# Substitutions in a helical minibinder against an Aquiflexum lipocalin-like protein

The binder covers a patch of β-strands and adjoining loops on a lipocalin-like domain-containing protein from Aquiflexum. This surface mixes hydrophobic side chains with polar and charged ones, and the 68-residue binder lays two helices across it.

Target sequence: MKKLLVPVLFLLLMFSCNQVDKNPEFNILGYWNLAELTNSWTNETVIGEELDFTERYIFNGDGTFIKTSTIAKGQGETAAIPDQALGLFELIPSDDSGYIFKVILTYDTNVHMAANCSEGNQEFMFITGDKKLTNMTSAACDGPVFVYTKK

Starting binder: NSPIQEALIRIVRRYIEKLRREIFRLVYEMIEAEGEGDEERFREADRRTRRAARPYRAARDLLALLEA

A model of the two together, with the target as the first chain:
Amino acid sequence: MKKLLVPVLFLLLMFSCNQVDKNPEFNILGYWNLAELTNSWTNETVIGEELDFTERYIFNGDGTFIKTSTIAKGQGETAAIPDQALGLFELIPSDDSGYIFKVILTYDTNVHMAANCSEGNQEFMFITGDKKLTNMTSAACDGPVFVYTKK
Amino acid sequence: NSPIQEALIRIVRRYIEKLRREIFRLVYEMIEAEGEGDEERFREADRRTRRAARPYRAARDLLALLEA
Repeated sequence: MKKLLVPVLFLLLMFSCNQVDKNPEFNILGYWNLAELTNSWTNETVIGEELDFTERYIFNGDGTFIKTSTIAKGQGETAAIPDQALGLFELIPSDDSGYIFKVILTYDTNVHMAANCSEGNQEFMFITGDKKLTNMTSAACDGPVFVYTKK
Repeated sequence: NSPIQEALIRIVRRYIEKLRREIFRLVYEMIEAEGEGDEERFREADRRTRRAARPYRAARDLLALLEA
């Protein structure tokens, strides 16, 4: 019994020696609005009010998300009512120096709204070090790069 | 799968669909309120959307369990 106490105490000390810098805790919950669009063909970036459509993600504390977008409505339509999709999301820590989280969206409805290079129901995005939500997946099939900022 | 299990799955799926329709209606209301500058209506619709999302997630989890 006496010799067992030393190994147990040593294990507790090893856990206590783990120190992590206290950074502001990242919070994905809330509204994320499309802020930048970079065209993969021209490398031109459109920002702010120069965007021709609106797009938003809403992340809820229960792990659901809602996406709204007017991209499919075309410029000739007045008072466009956005398309909507609903699904679940997962936030995965990343040790990549450029990204602090990976975001995996699984669409339950309107799967065609997933910005991916497939007909699948998943969309993959990243939270960059400057805490923006970025979809670079569409660029692999000549789609744009989308950047969203939290409201 | 038993006839009772299949009936329960159908009931849960119908409930999920009802919640999805409610969420989409509330989100449309939020967008309409935002466009009209009606902050009170926006906040109420936002609050109700979040309240509907919780049982939606719970029902989705139940369905996954039932289908396993």

All structures and binding outcomes here come from computation, not experiment. Each mutant is made from the parent, the best design so far, and compared with it. Substituted residues always belong to the binder.

## 1. Phe24→Ile and Ile31→Leu

In helix 1, Phe24 lies against target Gln84, Ala85 and Leu86 and makes a backbone hydrogen bond to Gln84. Ile31 rests on target Thr68 and Pro82. With these substitutions, predicted binding weakens sharply, and the parent stays.

The mutant cannot be placed reliably on the target. Both positions remain hydrophobic, so shape may matter: branched isoleucine is a poor copy of a flat ring. Either change could be responsible.

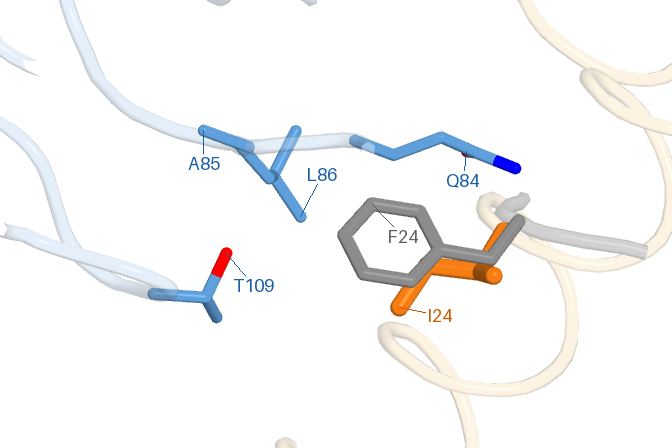
Phe24→Ile near target Gln84, Ala85 and Leu86, with the old side chain gray, the new one orange and target residues blue. Dashes in these pictures mark polar contacts in a single prediction; some don't hold up in repeat predictions, and the text doesn't count them.

## 2. Ala53→His and Arg57→Phe

In helix 2, Ala53 grazes target Asn60, Asp62 and Thr64. Arg57 hydrogen-bonds to the backbone of target Asp62 and lies against that residue and Leu88. If both are replaced, the binder is predicted to bind far worse, so neither change is kept.

No dependable pose emerges. Phenylalanine cannot supply arginine's hydrogen bond, and histidine may crowd the space that alanine occupies.

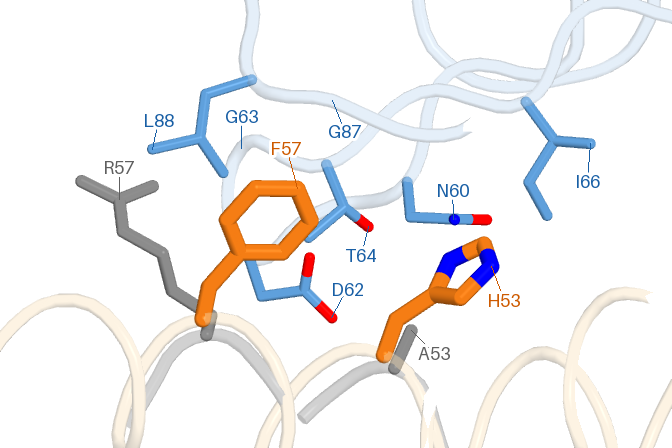
Ala53→His and Arg57→Phe, superimposed on the parent's pose, near target Asn60, Asp62, Thr64 and Leu88.

## 3. Arg13→Lys

Arg13, in helix 1, makes no lasting contact with the target. Carrying lysine here, the binder is expected to attach with about equal firmness, and the parent is retained.

Lys13 also stays clear of the target. Preserving a positive charge away from the interface probably changes little.

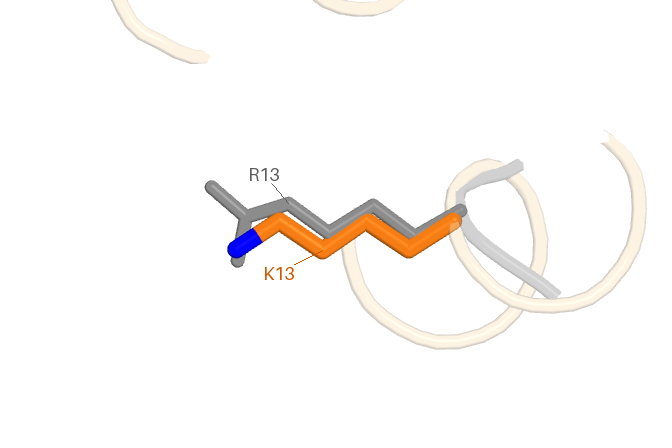
Arg13→Lys, with no target residue close enough to draw.

## 4. Tyr28→Gln and Arg57→Lys

Tyr28 of helix 1 covers target Ile81, while Arg57 bonds to the target's Asp62 backbone. With these substitutions, modelled binding weakens greatly, and both are discarded.

Gln28 only brushes target Ile81 and Gln84. Lys57 still reaches target Leu88 but loses Asp62, suggesting that charge alone cannot replace arginine's branched hydrogen-bonding group. The lost aromatic surface at position 28 may contribute too.

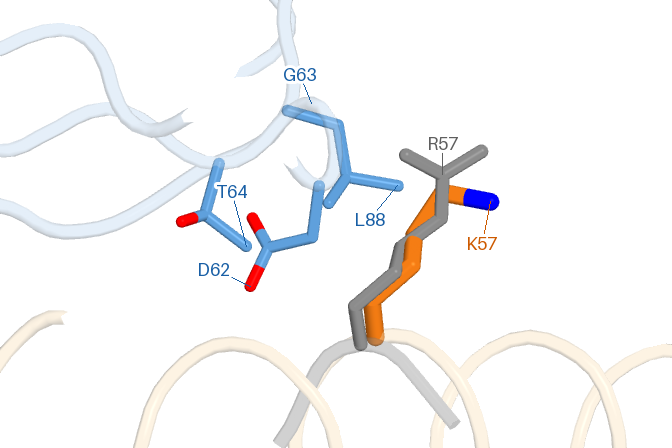
Arg57→Lys near target Asp62, Gly63, Thr64 and Leu88.

## 5. Ile4→Leu and Glu32→Gln

Neither of these helix 1 residues touches the target consistently. If both substitutions are made, the binder is predicted to bind better, and this mutant becomes the parent.

The new residues also lie off the interface, so contacts do not explain the gain. Leucine's greater helix propensity or the removal of a negative charge could act indirectly.

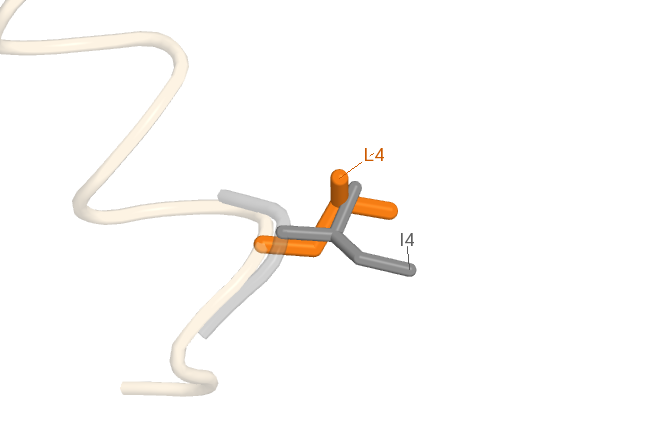
Ile4→Leu, with no target residue within drawing range.

## 6. Met30→Asn

Met30, in helix 1, leans on target Tyr31. Carrying asparagine instead, the binder is expected to attach more firmly, and the substitution is carried forward.

Asn30 keeps that contact and adds a hydrogen bond to the tyrosine, although binder Ile31 loses touch with target Pro82. Tyrosine offers a polar hydroxyl as well as a ring, which probably explains why an amide suits it.

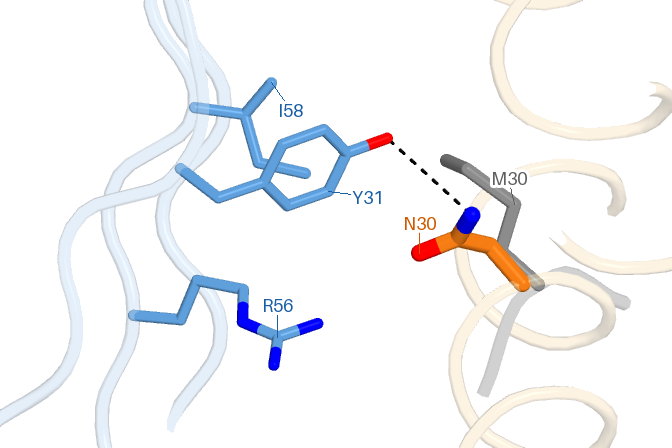
Met30→Asn beside target Tyr31, Arg56 and Ile58.

## 7. Glu34→Asp and Arg57→Glu

Glu34 of helix 1 forms salt bridges with target Arg56 and Lys151, and Arg57 meets target Asp62 and Leu88. With this pair of substitutions, computed binding falls steeply, and the parent stands.

The mutant has no trustworthy pose. Aspartate shortens one side chain, but the likelier cause is Glu57, which would bring a negative charge toward target Asp62 and remove a hydrogen-bond donor.

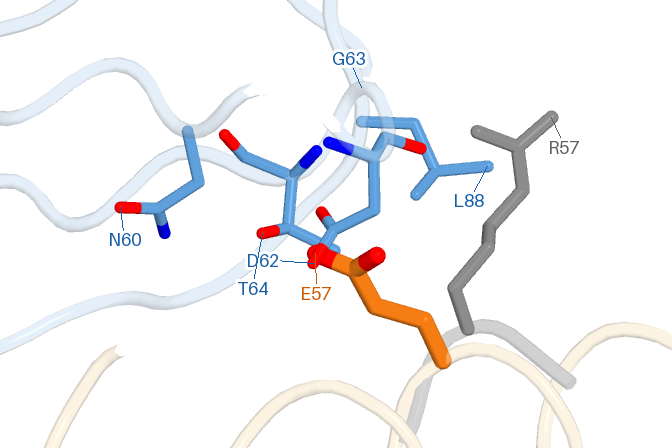
Arg57→Glu, overlaid on the parent's pose, near target Asp62, Thr64 and Leu88.

## 8. Thr49→Ile and Ala53→Ser

In helix 2, Thr49 just reaches target Ile66, and Ala53 sits lightly by target Asn60, Asp62 and Thr64. If both are changed, the model has the binder binding better, and the mutant becomes the parent.

Ser53 hydrogen-bonds to target Asp62 and fits against Thr64, while Ile49 skims target Tyr31, Asn60 and Ile66. Binder Arg54 now nestles against Asp62 in place of Arg57, which keeps its hydrogen bond. A small hydroxyl beside a carboxylate plausibly helps, but the two substitutions share the credit.

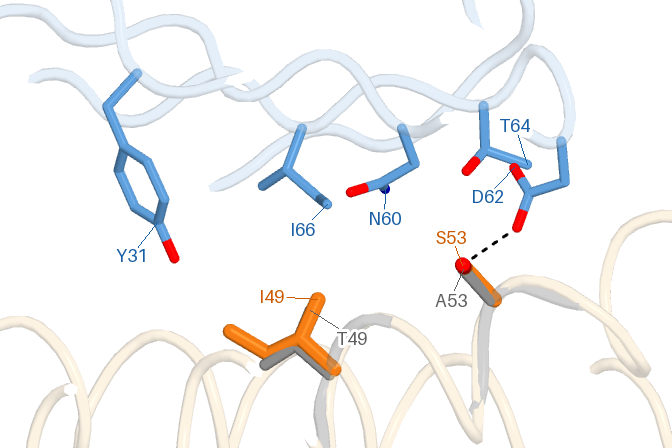
Thr49→Ile and Ala53→Ser among target Tyr31, Asn60, Asp62, Thr64 and Ile66.

## 9. Phe24→Asn and Ser53→Tyr

Phe24 covers the target strand from Gln84 to Leu86, and Ser53 engages target Asp62 and Thr64. Carrying these substitutions, the binder is predicted to attach much less firmly, so the parent remains.

No reliable complex is found. Asparagine lacks the ring's broad face, and tyrosine may be too large for position 53, echoing the histidine in mutant 2.

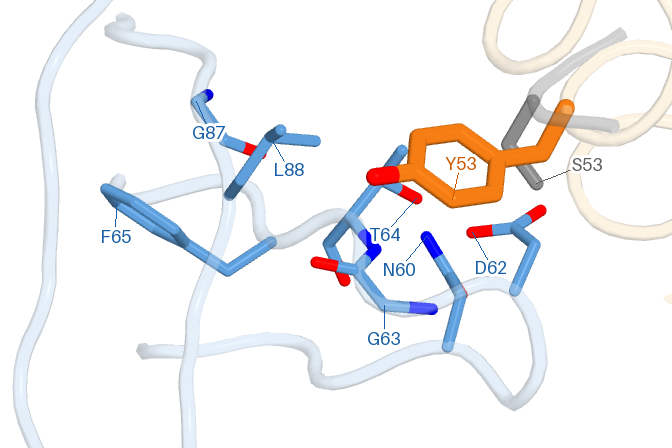
Ser53→Tyr, laid onto the parent's pose, near target Asn60, Asp62, Thr64 and Leu88.

## 10. Val12→Thr and Val27→Thr

In helix 1, Val12 lies away from the target, whereas Val27 touches target Ile66 and Gln84. With threonine at both positions, predicted binding holds steady, and the parent is unchanged.

Thr12 remains off the interface, and Thr27 keeps Gln84 but loses Ile66. Threonine's valine-like shape probably makes it an adequate substitute.

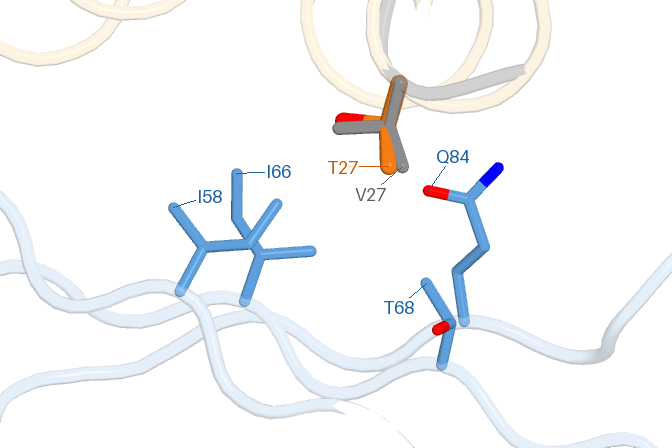
Val27→Thr near target Ile58, Ile66, Thr68 and Gln84.

## 11. Arg13→Lys and Arg20→Gln

Arg13 has no steady partner, while Arg20, also in helix 1, lies along target Leu86 and Thr109. If both substitutions are made, the binder is expected to bind about equally well. Neither is adopted.

Lys13 stays out of contact, and Gln20 meets the same target residues as arginine. Position 20 thus seems to contribute through its flexible stalk more than its charge.

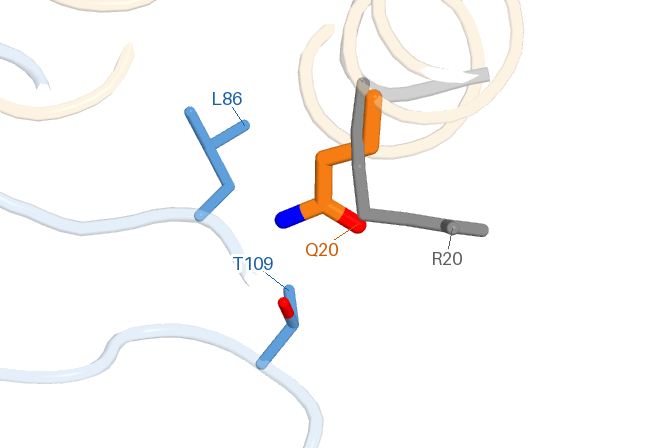
Arg20→Gln beside target Leu86 and Thr109.

## 12. Leu26→Ala and Arg48→Glu

Leu26 in helix 1 and Arg48 in helix 2 have no persistent target contacts. Carrying both substitutions, the modelled binder attaches about as firmly as the parent, which stays.

Neither new residue engages the target, though binder Ile23 gains contact with target Leu86. Lying off the interface probably lets these positions accept a truncation and a charge reversal.

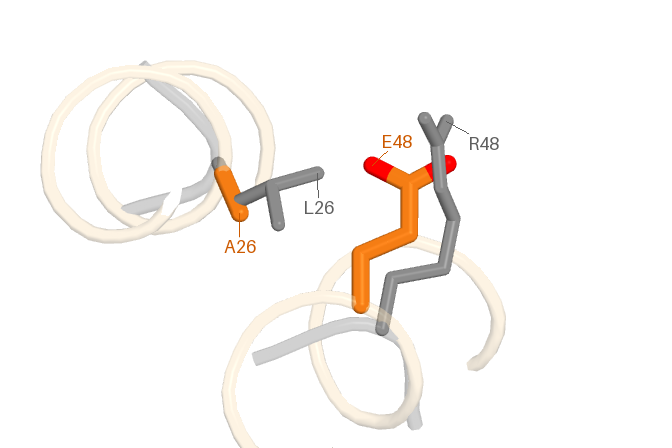
Leu26→Ala and Arg48→Glu, with no target residue near enough to show.

## 13. Arg20→Tyr and Ile49→Val

Arg20 contacts target Leu86 and Thr109, and Ile49 lightly touches target Tyr31, Asn60 and Ile66. With these substitutions, predicted binding weakens, and they are dropped.

Tyr20 retains arginine's partners, but Val49 brushes only Ile66, and binder Phe24 loses target Ala85 and Leu86. The new ring may displace Phe24, one helical turn away, although the smaller valine could also be responsible.

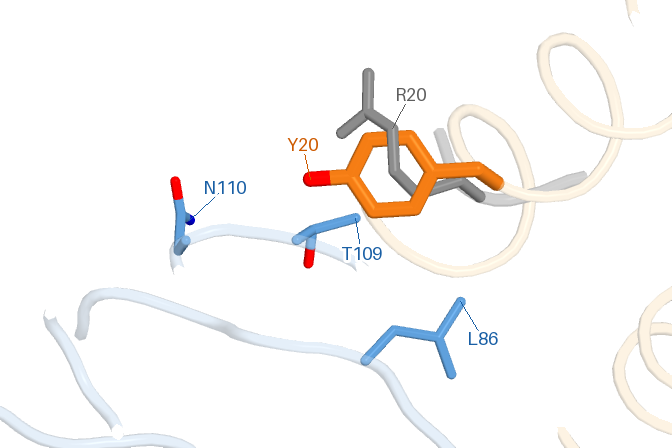
Arg20→Tyr near target Leu86, Thr109 and Asn110.

## 14. Phe24→His and Glu34→Asp

Phe24 spans target Gln84 to Leu86, and Glu34 pairs with target Arg56 and Lys151. If both are replaced, the binder is computed to bind about equally well, so the parent is kept.

His24 holds only Gln84, including the backbone hydrogen bond, and Asp34 pairs only with Arg56. Binder Arg20 also loses target Leu86. A flat ring may suffice at position 24, unlike the isoleucine and asparagine tried earlier. The tolerance of Asp34 points further toward Glu57 as the trouble in mutant 7.

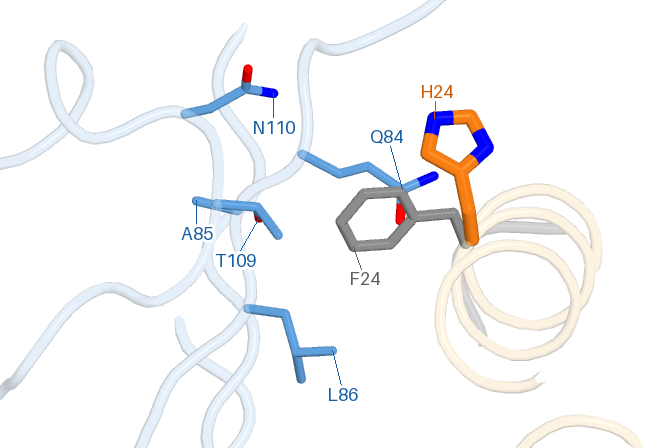
Phe24→His near target Gln84, Ala85, Leu86 and Thr109.

## 15. Asn30→Gln and Arg50→Lys

Asn30 hydrogen-bonds to target Tyr31, and Arg50 of helix 2 grazes target Asn60 and Asp62. Carrying these substitutions, the binder is predicted to attach with similar firmness, and the parent stays.

Gln30 preserves the bond and the contact with Tyr31, suggesting that the amide matters more than its reach. Lys50 skims target Tyr31, Asn60 and Asp62, while binder Ile31 slips off target Thr68.

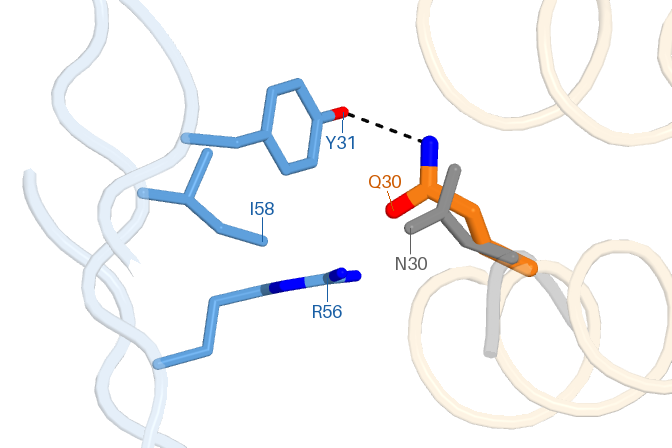
Asn30→Gln beside target Tyr31, Arg56 and Ile58.

## 16. Glu34→Asp and Phe42→Gln

Glu34 bridges target Arg56 and Lys151, and Phe42 of helix 2 rests against target Tyr31. With both substitutions, modelled binding holds steady, and neither is carried forward.

Here Asp34 reaches both basic residues, but Gln42 leaves the interface. Binder Asn30 loses its hydrogen bond to Tyr31, and Ser53 its contact with target Thr64. The contacts do not explain why these losses cost so little.

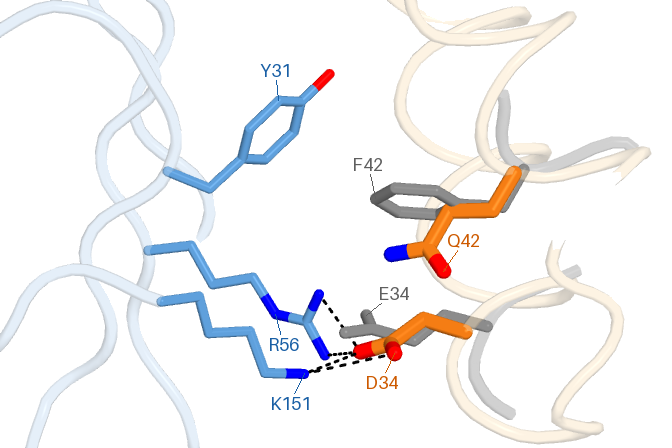
Glu34→Asp and Phe42→Gln near target Tyr31, Arg56 and Lys151.

## 17. Phe42→Leu and Arg57→Leu

Phe42 touches target Tyr31, while Arg57 bonds to the target's Asp62 backbone and lies against Leu88. If both become leucine, the binder is predicted to bind far worse, and the parent is retained.

No credible pose is obtained. Because position 42 tolerates glutamine, suspicion falls on Leu57, whose side chain cannot donate a hydrogen bond.

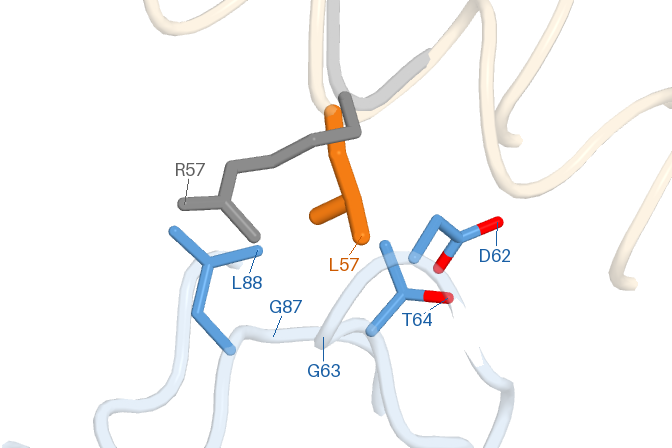
Arg57→Leu, superimposed on the parent's pose, near target Asp62, Thr64 and Leu88.

## The resulting design

The best design is mutant 8, which carries Ile4→Leu, Met30→Asn, Glu32→Gln, Thr49→Ile and Ala53→Ser. It is predicted to bind far better than the starting binder, with a confidently modelled interface.

Final binder: NSPLQEALIRIVRRYIEKLRREIFRLVYENIQAEGEGDEERFREADRRIRRASRPYRAARDLLALLEA

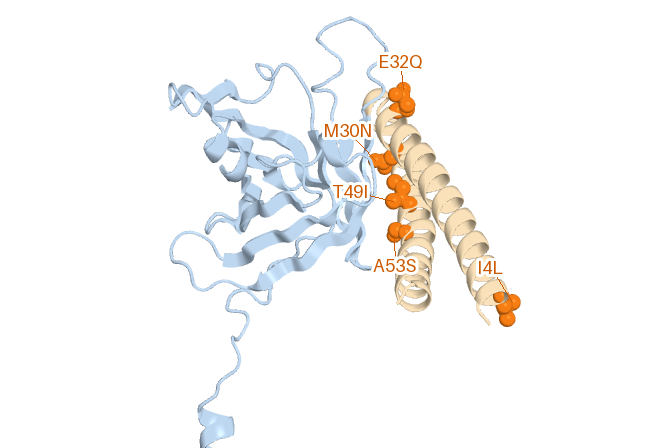
The whole final complex, with the target pale blue, the binder pale orange and side chains that differ from the start as orange spheres.

## What this target wants from a binder

Around the target's Asp62 loop, the predictions favor arginine at binder position 57 and a small residue, such as hydrogen-bonding serine, at 53, accompanied by Ile49. Every mutant lacking Arg57 fares far worse in the models, although each carries a second substitution.

On helix 1, they favor a flat ring at 24 against target Gln84, an amide at 30 for target Tyr31, and an acid at 34 facing target Arg56 and Lys151. Tyr28 and Ile31 are best retained, though neither is tested alone. Binder Ile23, Asp46, Arg54, Tyr56 and Arg60 are never varied, but they complete the modelled interface at target Ile66, Tyr31, Asp62, Leu86, Leu88 and Asp108.

Binder positions 20, 27 and 42 accept some polar replacements. The predictions caution against replacing Arg57, even with lysine, removing the ring at 24, or introducing one at 53 or possibly 20.